Nanobody substitutions against a carrier domain-containing protein

The target is a carrier domain-containing protein from Nocardioidaceae, possibly one domain of it.

Target sequence: MDPRRVRQVAELVELVTGTPAGDVRPEHRFVDDLRVDSLSMIEVLEGFERRLGVRVPDAVTRELVHVGDLVDFLAHQERRTPGA

Starting nanobody, numbered sequentially along the chain: QVQLVESGGGLVQAGDSLRLACAASGITDDFLYMGWFRQAPGKEREYIARIGGAGSQSYYADSVKGRYTISRDNAKNTAYLQMNSLKPEDTANYYCAAKDLKLLTGGPEEYDYWGQGTQVTVSS

In silico complex, binder last:
Amino acid sequence: MDPRRVRQVAELVELVTGTPAGDVRPEHRFVDDLRVDSLSMIEVLEGFERRLGVRVPDAVTRELVHVGDLVDFLAHQERRTPGA
Amino acid sequence: QVQLVESGGGLVQAGDSLRLACAASGITDDFLYMGWFRQAPGKEREYIARIGGAGSQSYYADSVKGRYTISRDNAKNTAYLQMNSLKPEDTANYYCAAKDLKLLTGGPEEYDYWGQGTQVTVSS
Repeated sequence: MDPRRVRQVAELVELVTGTPAGDVRPEHRFVDDLRVDSLSMIEVLEGFERRLGVRVPDAVTRELVHVGDLVDFLAHQERRTPGA
Repeated sequence: QVQLVESGGGLVQAGDSLRLACAASGITDDFLYMGWFRQAPGKEREYIARIGGAGSQSYYADSVKGRYTISRDNAKNTAYLQMNSLKPEDTANYYCAAKDLKLLTGGPEEYDYWGQGTQVTVSS
């Protein structure tokens, strides 16, 4: 798993929730472990879109339970649509 | 059109290991997740493990954590389940499943495609 991508997600979680980015791990669940509610999750993903230019569809959002799920999804998307 | 075919099941003794494979075929391999479930006679189907589309993130049910390992070979569109330290309680029909990025009609444990199953029997 790409540690740079994990750090990028962790920084957005910190901006939204105040949880220090160094305390965010791939196995953490957005809702249950990091207390990212529905509105906060929207903010995380919008911040991600602005900073990295990648949109996560709403339907996919329901499938991304752990921080690592989002990181894996982004790596998968880069292979499906390279050179954006 | 997408078909999932499990293989590798059989009869083994307690303490043995077994490796299951799930070969995916069809028009697309755009799976968000591939996963393994099992169902023992008279019981509900149990979620065991899943792996992400890039193969870099996996999750396990507590009942198998530490004993099972899921992996994925994207070049072959195949997911594997390595099962170690098998117990009689692991006896079940094991199903492979996949969640297609283009369909996404449910939640994290709802999958779009299912295999026919492969039987694992662990004798005491």

All structures and changes in binding described here come from computer prediction, not from laboratory measurement.

The first candidate makes two substitutions in the nanobody, p.Tyr59Glu in CDR2 and p.Gly106Tyr in CDR3. Tyr59 hydrogen-bonds to the backbone of target Pro26 and rests on His66 and Asp69, while the Gly106 backbone bonds to target Arg62. The pair scores below the starting design, which remains the incumbent, the best so far. No reliable complex emerges. Glutamate may be repelled by target Asp69, or tyrosine may not fit where glycine did.

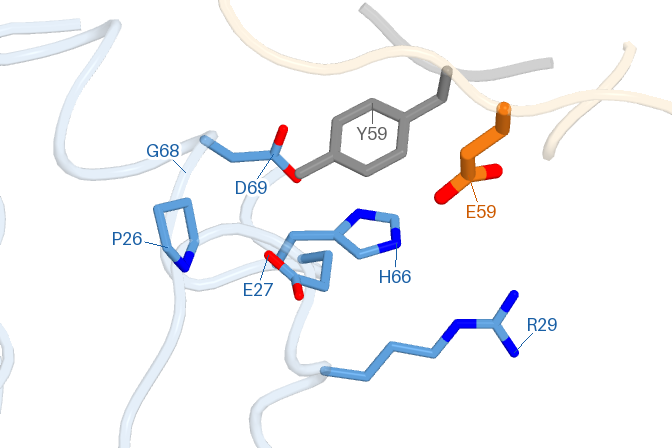
The p.Tyr59Glu site, with the old side chain gray, the new one orange and target residues, including Pro26, His66 and Asp69, blue. These views use one predicted model apiece and draw its polar contacts as dashes; the description keeps to bonds found in a majority of the models.

Next come p.Asp30Asn in CDR1 and p.Gly53Arg in CDR2. Asp30 forms a salt bridge with target Arg80, and the Gly53 backbone bonds to target Asp72. This combination is computed to be unfavorable, and its placement is uncertain. Asparagine gives up the charge pairing, and arginine may crowd a close backbone approach.

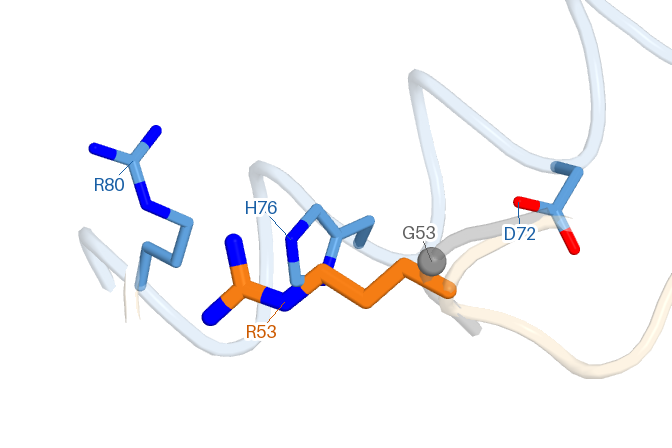
The p.Gly53Arg variant overlaid on the earlier pose, with target Asp72, His76 and Arg80.

Another candidate pairs p.Arg50Lys with p.Ser56Tyr in CDR2. Arg50 makes a salt bridge with target Asp69, and Ser56 touches target Met1 and hydrogen-bonds to Asp72. The changes are predicted to diminish binding. Without a dependable model, we can only suppose that lysine reaches less well or that tyrosine is too bulky.

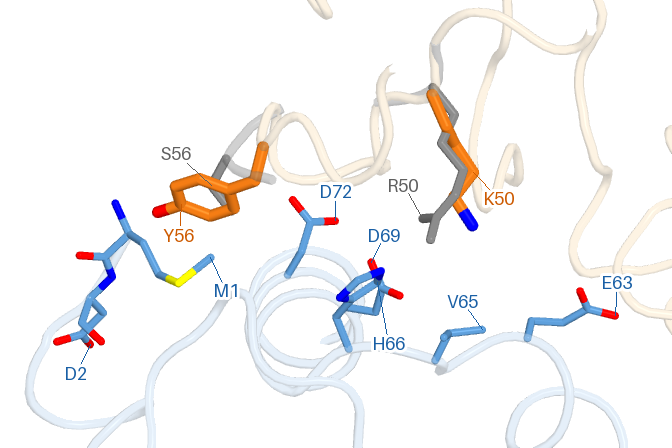
The p.Ser56Tyr and p.Arg50Lys variant overlaid on the earlier pose, with target residues including Met1, Asp69 and Asp72.

Now take p.Tyr33Arg alone. In CDR1, Tyr33 lies against target Glu63 and hydrogen-bonds to its backbone. The substitution is predicted to be harmful in this background. Arginine would seem to suit an acidic neighbor, but the complex is too uncertain for contacts to explain the result.

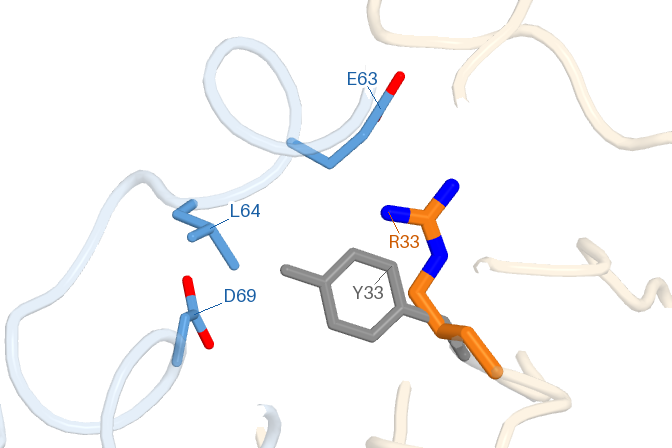
The p.Tyr33Arg variant overlaid on the earlier pose, with target Glu63, Leu64 and Asp69.

Consider p.Ser56Asp with p.Leu104Asp. Ser56 contacts target Met1 and Asp72, and Leu104 in CDR3 nestles against target Ala59, Val60 and Glu63. The candidate scores below the incumbent and has no well-defined binding position. One plausible cost is putting a negative charge on a partly nonpolar patch beside a glutamate.

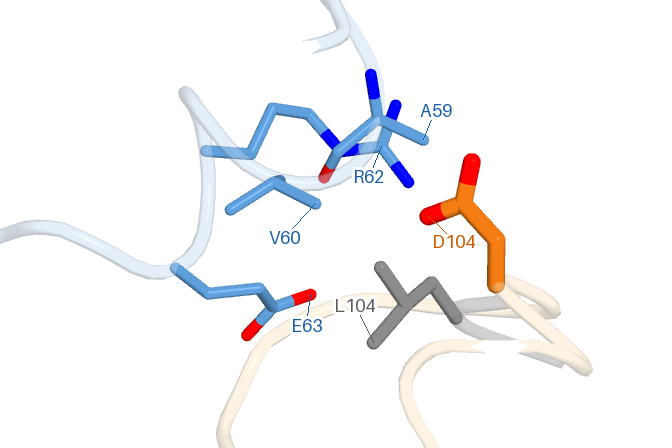
The p.Leu104Asp variant overlaid on the earlier pose, with target Ala59, Val60, Arg62 and Glu63.

The following candidate combines p.Asp30Asn, p.Tyr33Arg and p.Leu101Phe. The old residues contact target Arg80, Glu63 and Phe73 respectively, the last from CDR3. Together the substitutions are computed to be unfavorable, again without a trustworthy structure. Since p.Tyr33Arg alone also scores below the start, this says little about the other two.

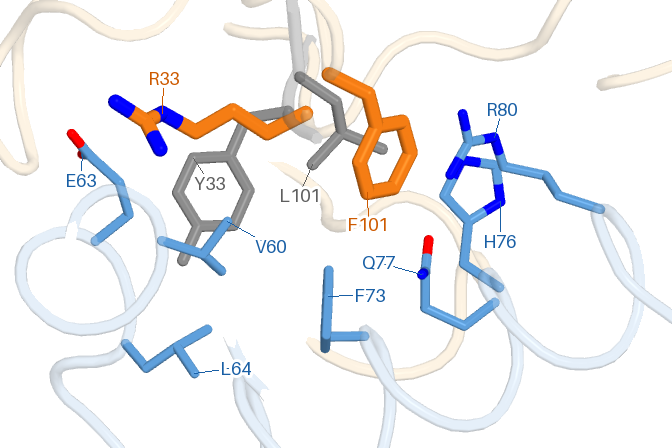
The p.Leu101Phe and p.Tyr33Arg variant overlaid on the earlier pose, with target residues including Val60, Glu63 and Phe73.

Next are p.Ser56Asp, p.Gln57Phe and p.Glu109Gly. Ser56 and Gln57 both contact target Met1 and Asp72, Gln57 also touches Gly68, and Glu109 in CDR3 has no steady partner. This set is predicted to boost binding greatly, and it becomes the incumbent. Phe57 spreads across target Met1, Pro26, Glu27, His66, Gly68 and Asp69, keeping the backbone bond to Asp72. Asp56 bonds to the Met1 backbone, though it sits near the like-charged Asp72, and Gly109 grazes target Glu63 and Val65. Broader aromatic packing and one fewer charge near Glu63 may both help, but neither is isolated.

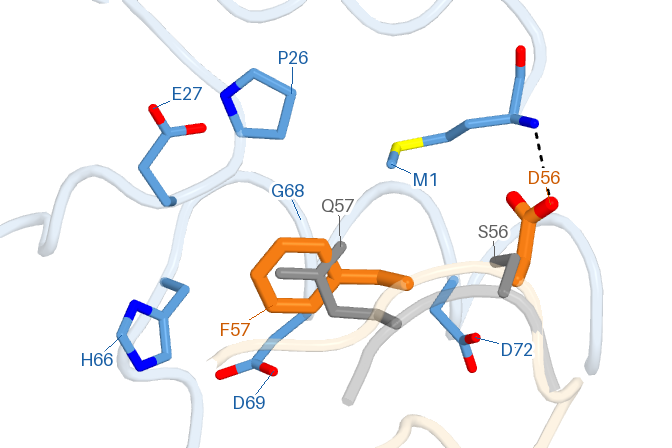
The p.Gln57Phe and p.Ser56Asp sites, with target residues including Met1, Pro26, His66 and Asp72.

On this background come p.Ala54Ile and p.Thr105Val. Ala54 in CDR2 fits against target Asp72, Ala75 and His76, its backbone bonding to Asp72 and Arg79. The backbone of Thr105 in CDR3 bonds to target Glu63. The pair scores far below the incumbent, and no convincing complex forms. Isoleucine may be too large for the snug alanine site, although valine could also contribute.

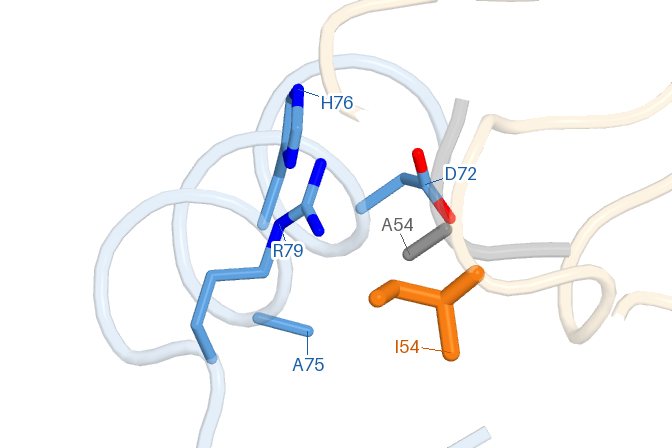
The p.Ala54Ile site, with target Asp72, Ala75, His76 and Arg79.

Another pairing is p.Tyr33His with p.Lys99Val. Tyr33 now bonds to the target Glu63 backbone and touches Asp69, while Lys99 in CDR3 forms a salt bridge with Glu63. These changes are predicted to be very harmful. His33 only brushes the two acidic residues, and Val99 touches Glu63 without balancing its charge. Losing the hydrogen bond and salt bridge is the likely cost.

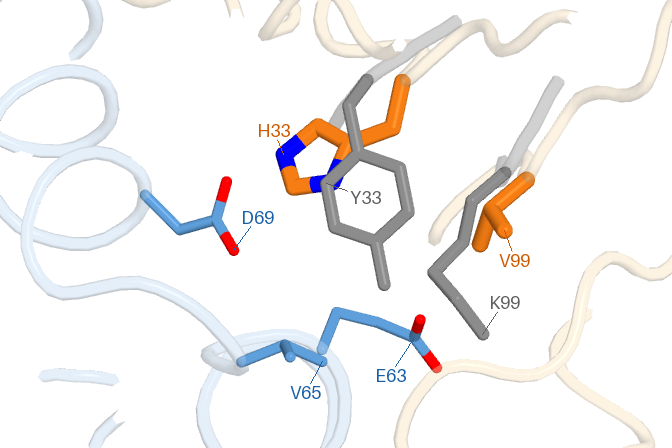
The p.Tyr33His and p.Lys99Val sites, with target Glu63, Val65 and Asp69.

Now p.Tyr33Arg appears with p.Lys102Gly. Tyr33 contacts target Glu63 and Asp69, whereas Lys102 in CDR3 has no lasting target contact. The result is computed to be favorable, and both substitutions enter the incumbent. Arg33 forms a salt bridge with Glu63, while Gly102 stays clear of the target. Because arginine scores below tyrosine in the starting design, any benefit probably depends on the substitutions already adopted or on Gly102 altering the loop.

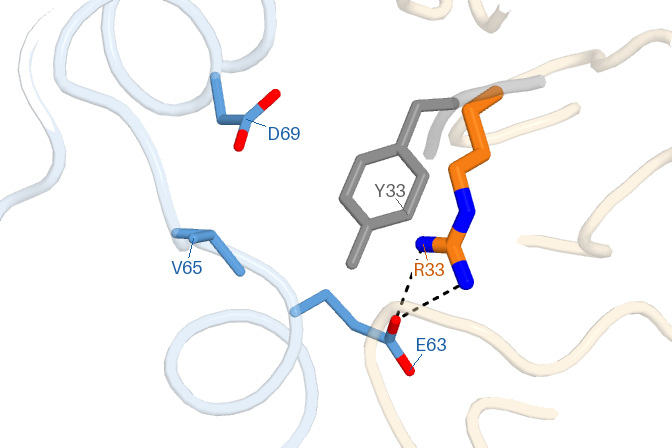
The p.Tyr33Arg site, with target Glu63, Val65 and Asp69.

The single substitution p.Thr105Arg replaces a residue that by now only skims target Glu63. It is predicted to be helpful and is carried forward. Arg105 merely grazes target Arg62, so its own contacts do not explain the gain. Elsewhere, nanobody Phe31 settles onto target Val60, Phe73 and His76, while Leu32 leaves Glu63 and Phe73 and Leu104 leaves Val60. The effect may be indirect, through rearranged loops.

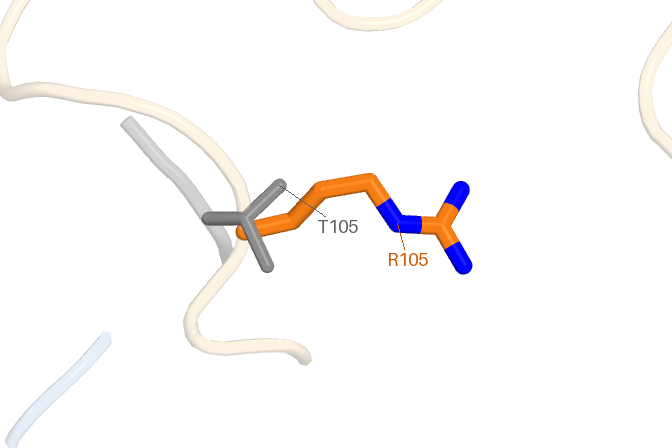
The p.Thr105Arg site, with no target residue close enough to be drawn.

Next we examine p.Asp30Glu, p.Asp56Asn and p.Leu103Arg. Asp30 lightly touches target His76, and Leu103 in CDR3 lightly touches target Ala59. Asp56 now lies against target Met1, Asp72 and Ala75, with a backbone bond to Asp72 and a salt bridge to Arg5. The candidate scores below the incumbent. Glu30 and Arg103 find no steady partners, and neutral Asn56 loses the salt bridge, a plausible cause. The Phe57 backbone also releases target Asp72.

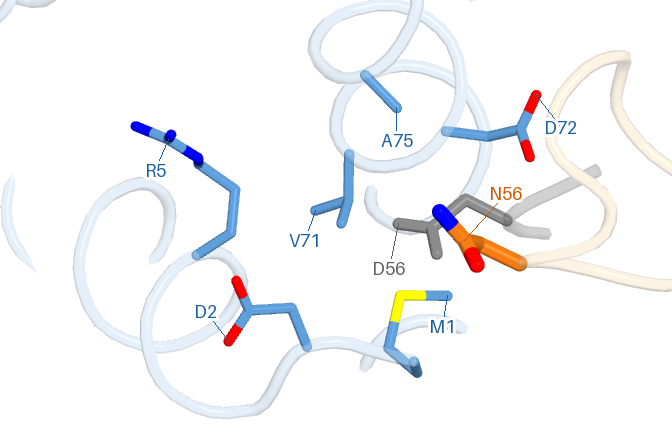
The p.Asp56Asn site, with target residues including Met1, Arg5 and Asp72.

A further candidate carries p.Arg33Tyr, p.Ala54Ser and p.Asp56Ser. Arg33 now bridges target Glu63 and Asp69, Ala54 fits against target Asp72, Ala75 and His76, and Asp56 pairs with target Arg5. The set is predicted to diminish binding sharply. Tyr33 hardly reaches Glu63, Ser54 hydrogen-bonds to Asp72 but loses the packing and the backbone bond to Arg79, and Ser56 retains only Met1. Phe31 also leaves its patch, so several losses probably add up.

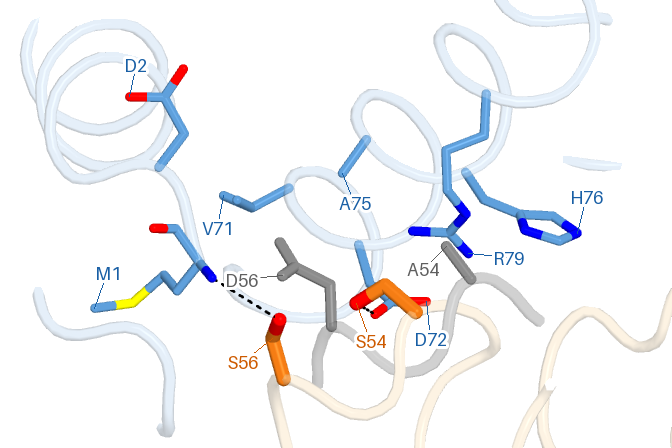
The p.Asp56Ser and p.Ala54Ser sites, with target residues including Met1, Asp72 and Arg79.

Then come p.Asp30His, p.Asp56Met and p.Leu104Trp. Asp30 brushes target His76, Asp56 pairs with target Arg5, and Leu104 rests on target Asp58, Ala59 and Arg62. The outcome is computed to be strongly unfavorable. His30 has no steady contact, Met56 touches Met1, Asp2 and Asp72 without a salt bridge, and Trp104 loses Arg62. Backbone bonds from Ala54 to target Arg79 and from Phe57 to target Asp72 also disappear, suggesting that the larger side chains unseat CDR2.

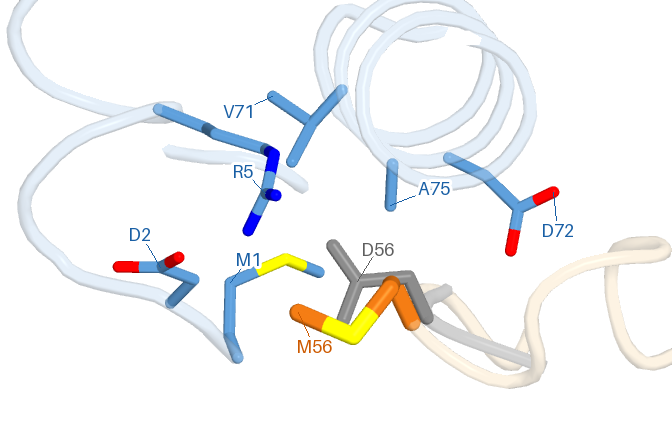
The p.Asp56Met site, with target residues including Met1, Asp2, Arg5 and Asp72.

Consider p.Pro108Asn by itself. Pro108 in CDR3 leans on target Arg62. The substitution scores far below the incumbent. Asn108 bonds to the target Glu63 backbone and touches Val65, but Phe31 loses target Val60, Phe73 and His76. Proline restricts the backbone, so it may hold a loop shape worth more than the new hydrogen bond.

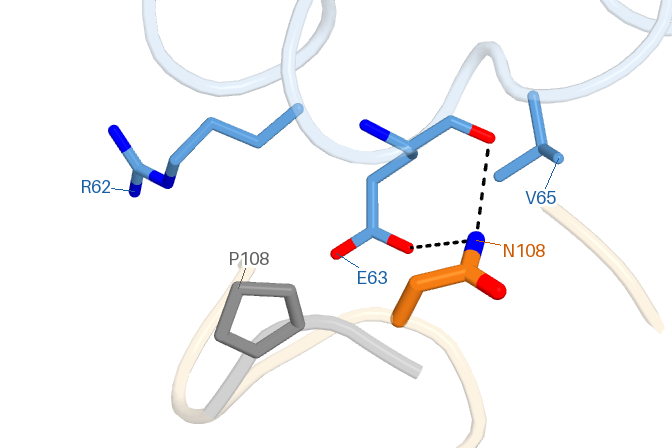
The p.Pro108Asn site, with target Arg62, Glu63 and Val65.

Another candidate joins p.Phe57Tyr to p.Pro108Asp. Phe57 covers the target surface around Met1, Pro26 and His66, and Pro108 contacts target Arg62. A large drop in binding is predicted. Tyr57 keeps the ring's contacts and adds a hydrogen bond to His66, whereas Asp108 only skims Glu63 and Val65, and Phe31 again lets go. The resemblance to p.Pro108Asn points to the missing proline, leaving tyrosine's own effect unknown.

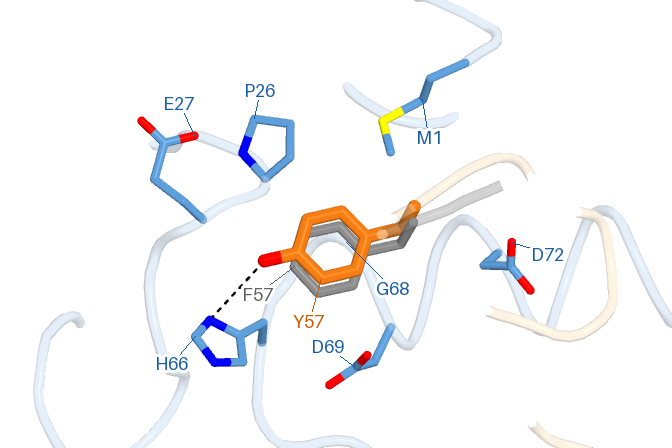
The p.Phe57Tyr site, with target residues including Met1, Pro26 and His66.

With p.Leu101Ile, a leucine now resting on target Glu63 is exchanged for its isomer. The change is predicted to be harmful. Ile101 keeps Glu63 and gains target Val60, but Phe31 loses Val60 and Leu104 loses target Asp58. Branching nearer the backbone may displace these neighbors.

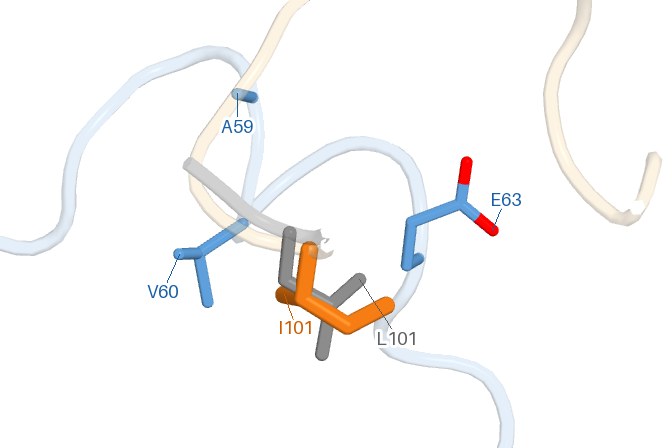
The p.Leu101Ile site, with target Ala59, Val60 and Glu63.

Now take p.Arg50Ser, p.Asp56Gln and p.Pro108Ala. Arg50 and Asp56 form salt bridges with target Asp69 and Arg5 respectively, and Pro108 touches target Arg62. The combination is computed to be highly unfavorable and yields no reliable complex. Removing both charges and the rigid proline probably strips away several supports, whose shares cannot be separated.

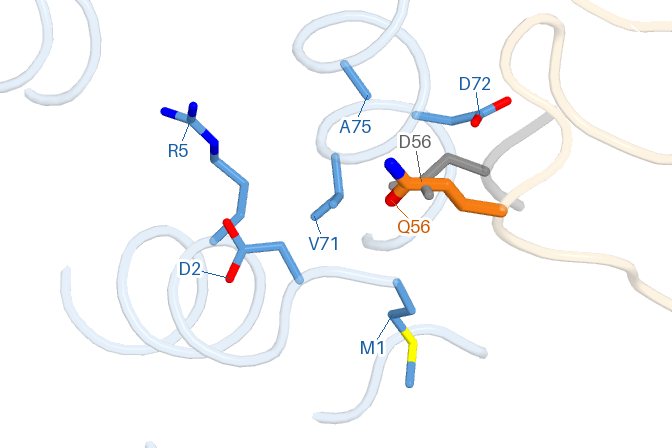
The p.Asp56Gln site, with target residues including Met1, Arg5 and Asp72.

The best design overall carries p.Tyr33Arg, p.Ser56Asp, p.Gln57Phe, p.Lys102Gly, p.Thr105Arg and p.Glu109Gly. It scores far above the start, and its interface is predicted with confidence.

Final nanobody sequence: QVQLVESGGGLVQAGDSLRLACAASGITDDFLRMGWFRQAPGKEREYIARIGGAGDFSYYADSVKGRYTISRDNAKNTAYLQMNSLKPEDTANYYCAAKDLGLLRGGPGEYDYWGQGTQVTVSS

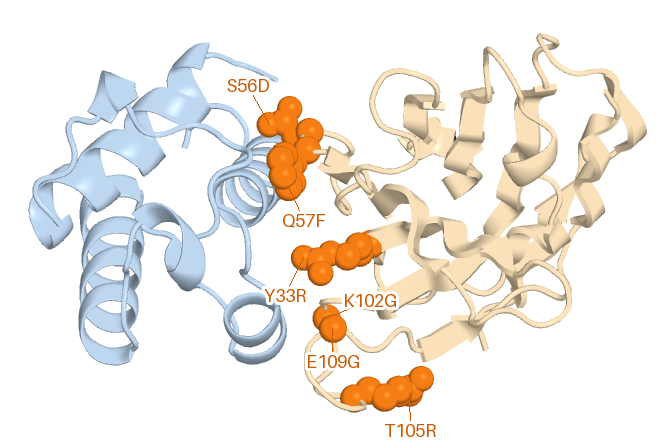
The whole final complex, with the target pale blue, the nanobody pale orange and side chains that differ from the start as orange spheres.

The predictions favor a binder whose CDR2 backbone, at positions 53 to 57, hydrogen-bonds closely to target Asp72. Small Gly53, Ala54 and Gly55 suit this approach, with aspartate at 56 facing target Arg5 and an aromatic ring at 57 covering Met1, Pro26 and His66. Positive side chains at binder positions 33, 50 and 99 complement target Glu63 and Asp69, although arginine at 33 is favored only in the later background. Nonpolar Phe31 covers target Val60, Phe73 and His76, while Leu101, Leu104 and Pro108 line the target helix from Asp58 to Glu63. Arginine at 105 appears to help indirectly.

The predictions argue most directly against replacing binder Pro108 with asparagine or Leu101 with isoleucine. Less certainly, because those substitutions come in groups, they disfavor bulk at 53 and 54, acidic residues at 59 and 104, and loss of charge at 50, 56 or 99. They favor keeping the loops seated as a whole over adding a local contact at their expense.